The target was the bacterial CysO-cysteine peptidase.

Target sequence: MLTIRADLVEAMVAHARADHPDEACGVLAGPEGSDRPERYIPMVNAERSPTFYRFDSGEQLKVWRAMEDADEAPVVIYHSHTGTEAYPSRTDIALASEPDAHYVLISTRDPDEHEIRSYRIADGVVTEEPVTIVEQY

Starting nanobody, numbered sequentially along its chain: QLQLVESGGGLVQAGGSMRLSCAASGTLNILTIGWHRQAPGKQRELVAKIFGDVPRYDDSVKGRFTISRDNTKNTVYLQMNSLKVEDTAVYYCAAIVFNRTYREYWGQGTQVTVSS

Here is the predicted structure of the unmutated complex.
Amino acid sequence: MLTIRADLVEAMVAHARADHPDEACGVLAGPEGSDRPERYIPMVNAERSPTFYRFDSGEQLKVWRAMEDADEAPVVIYHSHTGTEAYPSRTDIALASEPDAHYVLISTRDPDEHEIRSYRIADGVVTEEPVTIVEQY
Amino acid sequence: QLQLVESGGGLVQAGGSMRLSCAASGTLNILTIGWHRQAPGKQRELVAKIFGDVPRYDDSVKGRFTISRDNTKNTVYLQMNSLKVEDTAVYYCAAIVFNRTYREYWGQGTQVTVSS
Repeated sequence: MLTIRADLVEAMVAHARADHPDEACGVLAGPEGSDRPERYIPMVNAERSPTFYRFDSGEQLKVWRAMEDADEAPVVIYHSHTGTEAYPSRTDIALASEPDAHYVLISTRDPDEHEIRSYRIADGVVTEEPVTIVEQY
Repeated sequence: QLQLVESGGGLVQAGGSMRLSCAASGTLNILTIGWHRQAPGKQRELVAKIFGDVPRYDDSVKGRFTISRDNTKNTVYLQMNSLKVEDTAVYYCAAIVFNRTYREYWGQGTQVTVSS
């Protein structure tokens, strides 16, 4: 189960809306060992594409180093789909490298209703989990 | 679908009080509900909201405004005391619904005018 603050969900949705029709992506950092995301880190989609996302290698290195230096981990890794449902593509599954992260998908295919789903992705296996939105932890 | 209907707006003197009501009808999966306001030439801003039973307030209204919810009627109230001219705005009821989909609903707005 992913428990997540409403302000973080709002930030991810705003980013996904702003980047539509290109896929948005980013990270929510939290204290190492915590399952609670705390800090919103929007990132540039290096592909600038409506059908694929990739973190810029330099930005990704900088962000991961900053998290490590602050005793943080990537609790949520999110991206948007602009023309399909909120389910990870075959490519998304193959490239998932953070088995302890929550992989959050946001679909912007409907401009008024945004599917938000969370998955665990480990060893190519996708498991959907419930999302619970809270005001505070 | 969710409908939000505001009532209670109007004219009031500075220092006075006013109570706004927002009746919600439709789905029961309301995550948050509350009030935003928009003064002429300004962006819409949050005034107060309730998440479950937990109220939150913009700093500009703390101590003067009270938000409350009647869970049996799906009605939200904004009690506005010690009103100031700068509180003059259109007040909108807004709700977020989440059940695997995230959606925002807005009322039509009600005018609040505070005269000096």

All structures and effects on binding described here were computed, and none was measured in an experiment.

## Design 1: position 104

Methionine in place of the nanobody's Glu104 was predicted to be neutral. This CDR3 glutamate had formed a salt bridge with the target's Arg117, whereas methionine found no lasting partner. The bridge therefore seemed to contribute little, and the starting design was retained.

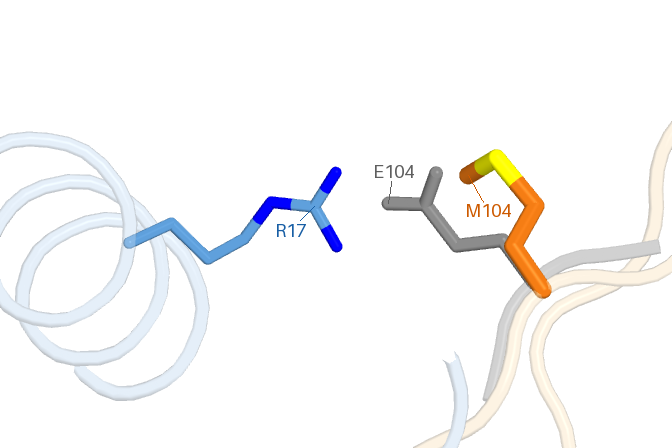
Methionine (orange) in place of Glu104 (gray), with the target's Arg117 (blue). In every panel, a dashed line is a polar contact in that particular model; the description keeps to bonds found in a majority of the models.

## Design 2: position 31

Tryptophan in place of Leu31 was predicted to be deleterious. The leucine, in CDR1, had rested against the target's Ile133, and the mutant could not be docked reliably. The much larger ring may not have fitted the space, so leucine stayed.

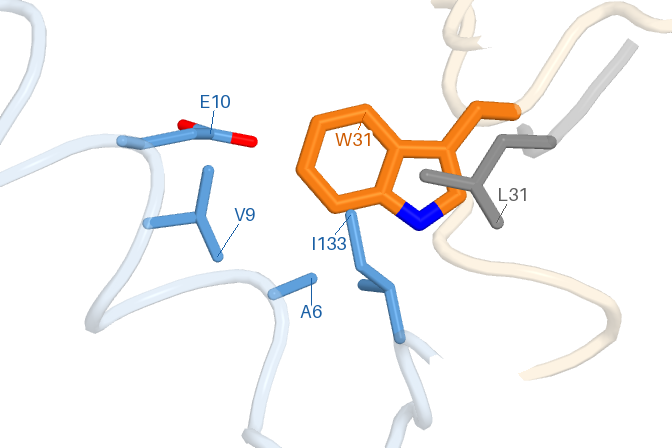
Tryptophan in place of Leu31, with target residues Ala6, Val9, Glu10 and Ile133.

## Design 3: positions 101, 102 and 103

With leucine, valine and lysine in place of Thr101, Tyr102 and Arg103, the nanobody was predicted to bind far worse. In CDR3, Thr101 had touched the target's Glu115, and Arg103 had paired with its Glu113. Tyr102 had lain against the target's hydrophobic Val9, Val13 and Ile116, with a backbone hydrogen bond to His114. The mutant's placement was uncertain, and no single mutation could be blamed.

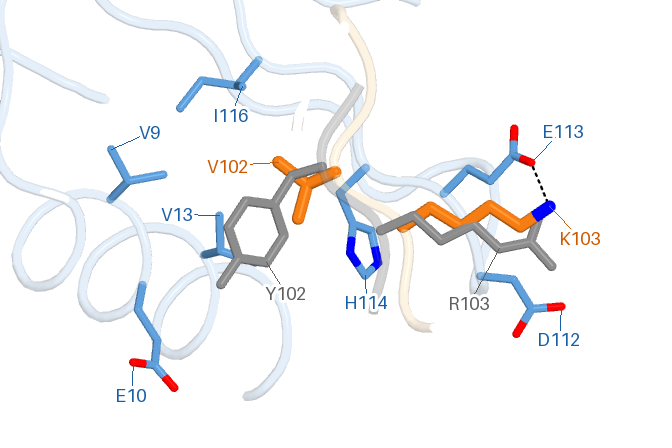
Valine and lysine in place of Tyr102 and Arg103, with target residues including Val9, Val13 and Glu113.

## Design 4: positions 49, 100 and 102

Arginine, tryptophan and asparagine in place of Lys49, Arg100 and Tyr102 were predicted to be strongly deleterious. Lys49, in CDR2, had held no stable contact, but Arg100 had formed a salt bridge with the target's Glu128 and a backbone hydrogen bond with its Ile116. No dependable complex emerged, although losing the tyrosine ring was a plausible contributor.

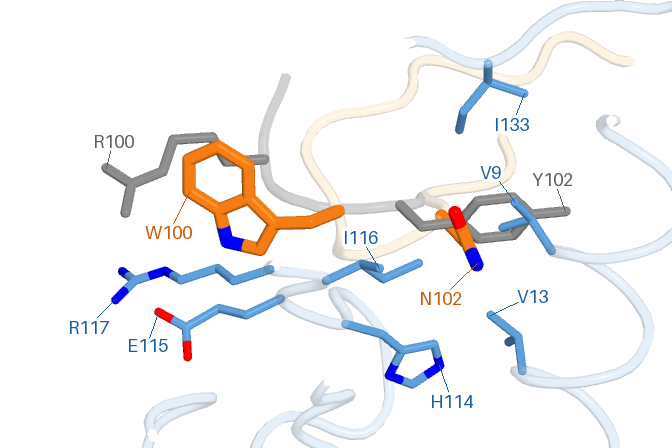
Tryptophan and asparagine in place of Arg100 and Tyr102, overlaid on the earlier pose with target residues including Val13, Ile116 and Arg117.

## Design 5: positions 51, 98 and 100

Leucine, threonine and alanine in place of Phe51, Phe98 and Arg100 gave a design predicted to bind much worse. Phe51, in CDR2, had covered the target's Ala6, Ile133, Val134 and Glu135, while Phe98, in CDR3, had met its Ile116, Val131 and Ile133. Smaller side chains may have covered this largely nonpolar surface poorly, but the modelled arrangement was too uncertain to tell.

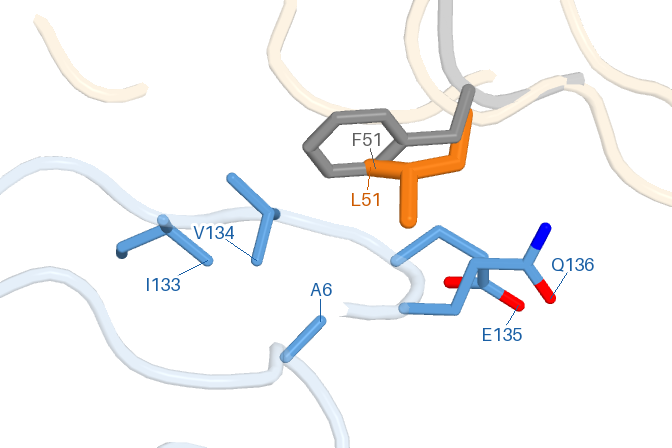
Leucine in place of Phe51, overlaid on the earlier pose with target residues including Ala6, Ile133 and Val134.

## Design 6: positions 51, 98 and 102

Tyrosine, methionine and arginine in place of Phe51, Phe98 and Tyr102 were predicted to be highly deleterious. All three original rings had faced hydrophobic target residues, and the mutant had no well-defined position. Bringing a charge toward the target's Val9 and Val13 may have been costly, though that mutation was not isolated.

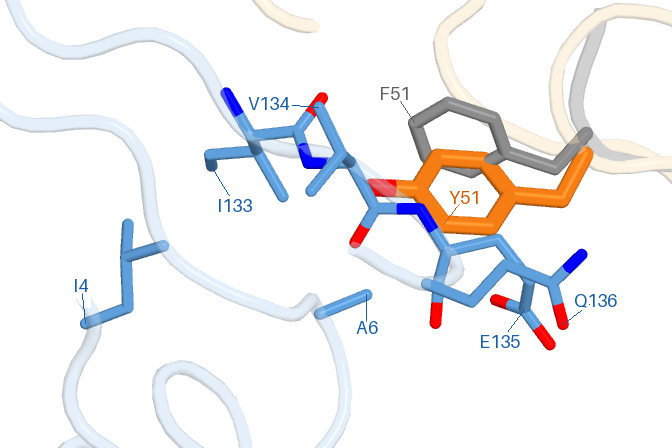
Tyrosine in place of Phe51, overlaid on the earlier pose with target residues including Ile4, Ala6 and Ile133.

## Design 7: position 51

Lysine in place of Phe51 was predicted to be strongly deleterious on its own. The ring had sat against the target's Ala6, Ile133 and Val134, and the mutant could not be placed with confidence. That patch probably suited a nonpolar side chain better than a charged one, despite the target's nearby Glu135.

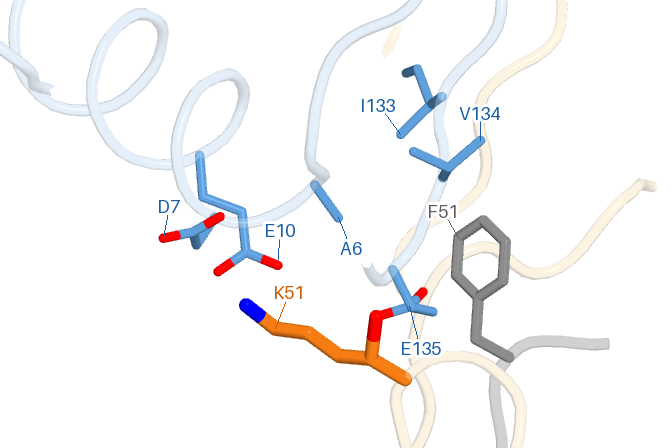
Lysine in place of Phe51, with target residues including Ala6, Ile133 and Glu135.

## Design 8: position 100

Glutamine in place of Arg100 was predicted to be neutral. It gave up the salt bridge to the target's Glu128 but kept the backbone bond to Ile116. It also hydrogen-bonded to the target's Arg117, where arginine had brought like charges together. Gain and loss may have cancelled, and the starting nanobody remained the best design so far.

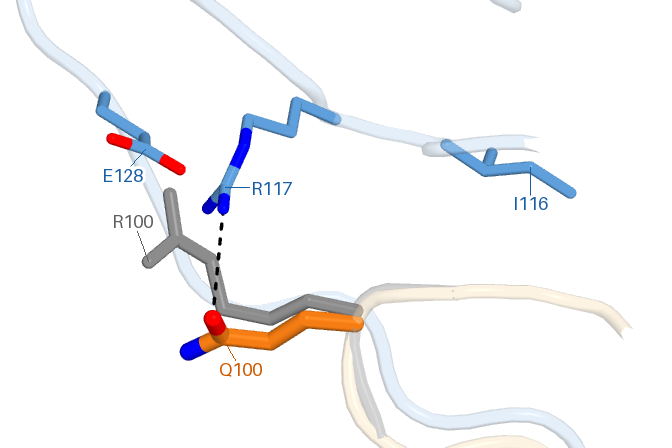
Glutamine in place of Arg100, with target residues Ile116, Arg117 and Glu128.

## Design 9: positions 51, 98 and 100

A design with isoleucine, leucine and phenylalanine in place of Phe51, Phe98 and Arg100 was predicted to bind far worse. It removed both original rings around the target's Ile133 and the charge facing its Glu128. With no trustworthy geometry, the cause stayed open, but hydrophobic replacements were evidently not enough.

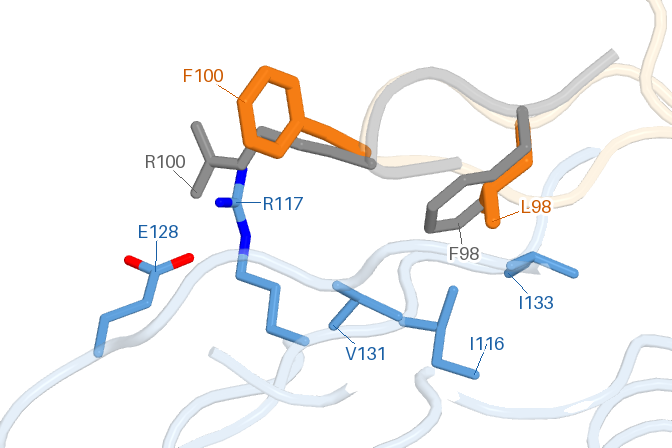
Leucine and phenylalanine in place of Phe98 and Arg100, with target residues including Ile116, Glu128 and Val131.

## Design 10: position 101

Asparagine in place of Thr101 was predicted to be strongly beneficial. Threonine had only leaned on the target's Glu115. Asparagine kept that contact and added hydrogen bonds to the target's Glu113 and Arg117, while the nanobody's Arg100 gained a backbone hydrogen bond to Arg117.

An amide can both donate and accept hydrogen bonds, which probably suited a site between acidic and basic residues. This became the best design so far, and Asn101 was carried forward.

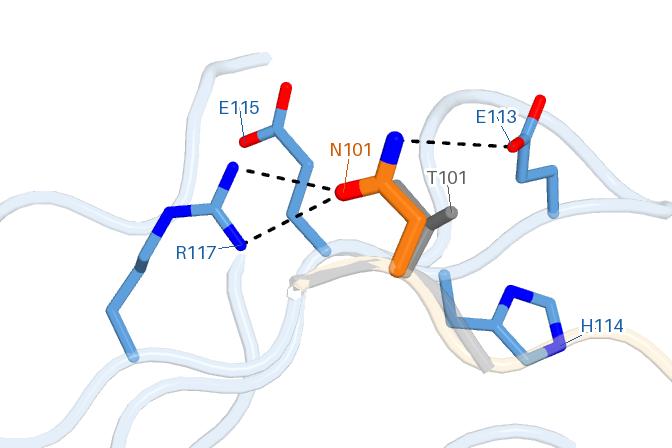
Asparagine in place of Thr101, with target residues Glu113, His114, Glu115 and Arg117.

## Design 11: positions 51, 100 and 101

Leucine, glycine and isoleucine in place of Phe51, Arg100 and Asn101 were predicted to be deleterious. Leucine no longer reached the target's Ala6 or Ile133, and glycine kept the backbone bonds but lost the bridge to its Glu128. Isoleucine touched the target's Glu113 without the amide's hydrogen bonds. Any of these losses could have contributed, and the set was dropped.

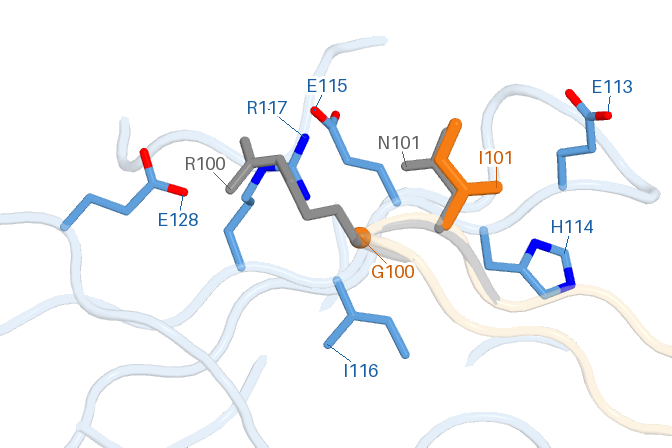
Glycine and isoleucine in place of Arg100 and Asn101, with target residues including Glu113, Arg117 and Glu128.

## Design 12: position 52

Aspartate in place of Gly52 was predicted to be neutral. Neither residue at this CDR2 position engaged the target consistently, which fitted the outcome. The best design so far was unchanged.

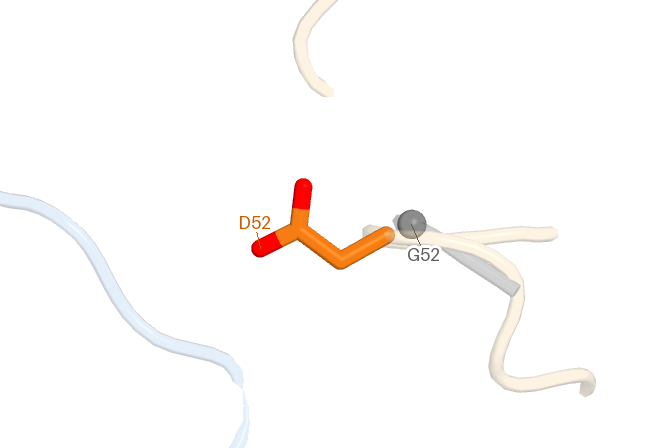
Aspartate in place of Gly52, with no target residue near enough to be drawn.

## Design 13: positions 51, 52 and 54

With leucine, aspartate and isoleucine in place of Phe51, Gly52 and Val54, the nanobody was predicted to bind better. Isoleucine reached the target's Glu135 and Gln136, where valine had made no lasting contact. Leucine retained only the target's Val134 and Glu135, which aspartate just grazed, and the nanobody's Asn101 lost its hydrogen bond to Glu113.

Since aspartate alone had been neutral, the added reach of isoleucine was a plausible explanation, but no design isolated it. All three mutations joined Asn101 in the best design so far.

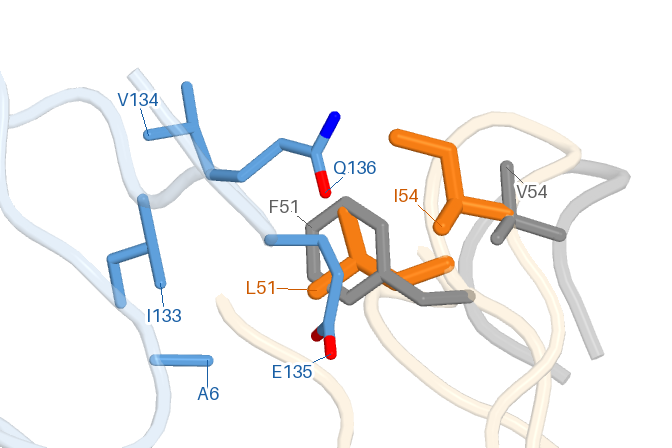
Leucine and isoleucine in place of Phe51 and Val54, with target residues including Val134, Glu135 and Gln136.

## Design 14: position 102

Threonine in place of Tyr102 was predicted to be highly deleterious. Tyrosine had spanned the target's Val9, Val13, His114 and Ile116, and without it no reliable docking was found. A short, branched side chain probably could not fill that site, consistent with the earlier designs containing valine or asparagine there.

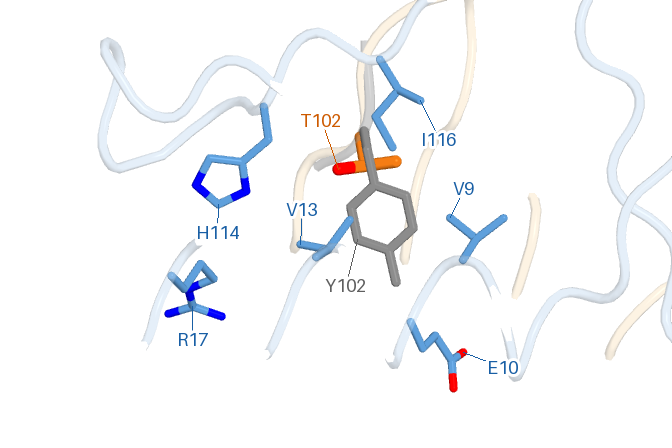
Threonine in place of Tyr102, with target residues including Val9, Val13, His114 and Ile116.

## Design 15: positions 31, 51 and 101

Methionine, tryptophan and leucine in place of Leu31, Leu51 and Asn101 produced a nanobody predicted to bind much worse. Methionine still met the target's Ile133, tryptophan extended to its Ala6 and Ile133, and the nanobody's Lys49 gained a salt bridge to Glu135. However, the nanobody's Ile54 lost its contacts, and positions 100 and 101 both lost their hydrogen bonds to the target's Arg117. These losses apparently outweighed the gains.

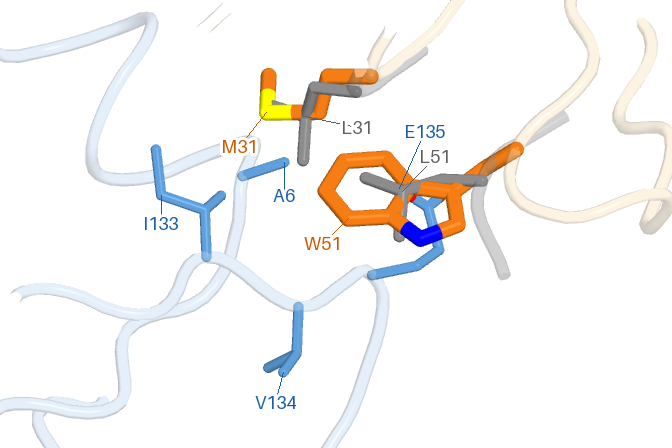
Methionine and tryptophan in place of Leu31 and Leu51, with target residues Ala6, Ile133, Val134 and Glu135.

## Design 16: positions 52, 97 and 101

Glycine in place of Asp52, with threonines in place of Val97 and Asn101, was predicted to be strongly deleterious. Position 52 lost only a glancing contact, and position 97, in CDR3, had no stable contact either way. Thr101 touched the target's Glu113, but the hydrogen bonds from positions 100 and 101 to its Arg117 disappeared. Given design 10, losing asparagine was the likeliest cause.

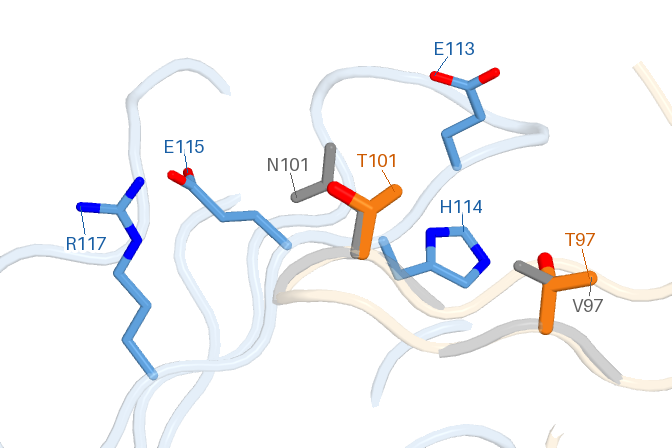
Threonines in place of Val97 and Asn101, with target residues Glu113, His114, Glu115 and Arg117.

## Design 17: positions 98, 101 and 102

With methionine, arginine and aspartate in place of Phe98, Asn101 and Tyr102, the design was predicted to bind far worse. It lacked both rings beside the target's Ile116 and the amide facing its Arg117. The new contacts could not be established, though aspartate seemed a poor match for the tyrosine's hydrophobic site.

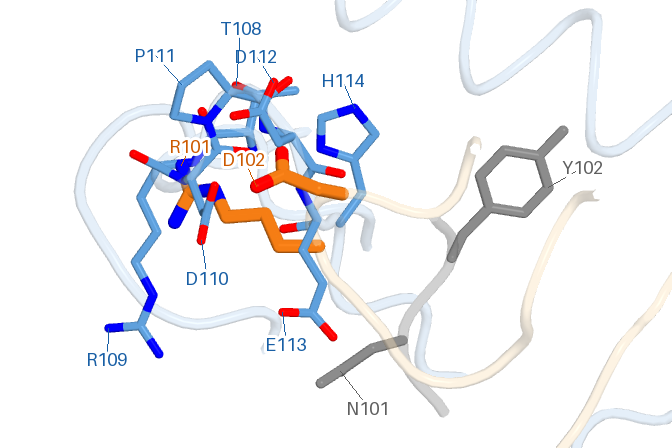
Arginine and aspartate in place of Asn101 and Tyr102, overlaid on the earlier pose with target residues Thr108 through His114.

## What the predictions favored

Design 13 was the best overall, predicted to bind far better than the start through a confidently modelled interface. It carried leucine, aspartate, isoleucine and asparagine in place of Phe51, Gly52, Val54 and Thr101.

Final nanobody: QLQLVESGGGLVQAGGSMRLSCAASGTLNILTIGWHRQAPGKQRELVAKILDDIPRYDDSVKGRFTISRDNTKNTVYLQMNSLKVEDTAVYYCAAIVFNRNYREYWGQGTQVTVSS

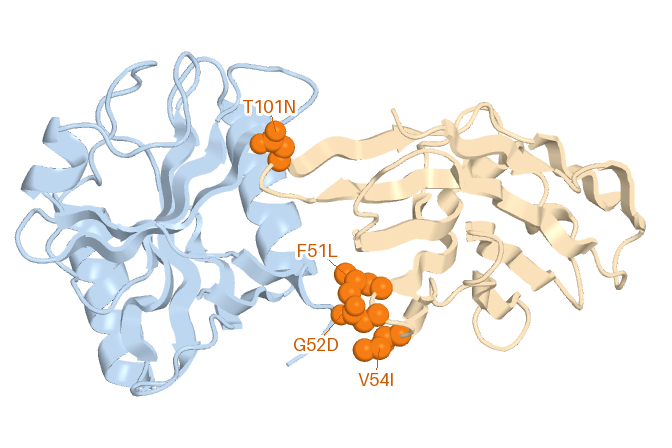
The final complex, with the target pale blue, the nanobody pale orange and the mutated side chains as orange spheres.

The predictions favored a CDR3 whose backbone paired with the target's His114 and Ile116, with Tyr102 covering the target's Val9 and Val13 and Asn101 hydrogen-bonding to its Arg117. Single mutations supported both the aromatic ring and the amide. The nanobody's Phe98 also covered hydrophobic surface, but was only ever changed alongside other residues.

Along the target's Ile133 to Gln136, the favored side chains were nonpolar: leucine at nanobody position 31, leucine or phenylalanine at 51, and isoleucine at 54. The nanobody's Lys49, Arg56, Arg100, Arg103 and Glu104 formed salt bridges with the target's Glu10, Glu135, Glu128, Glu113 and Arg17, respectively, although those from positions 100 and 104 each appeared dispensable.

The predictions argued against tryptophan at 31, lysine at 51 and threonine at 101 or 102. Less directly, the combined mutations argued against hydrophobic side chains at 101 and other small or charged ones at 102.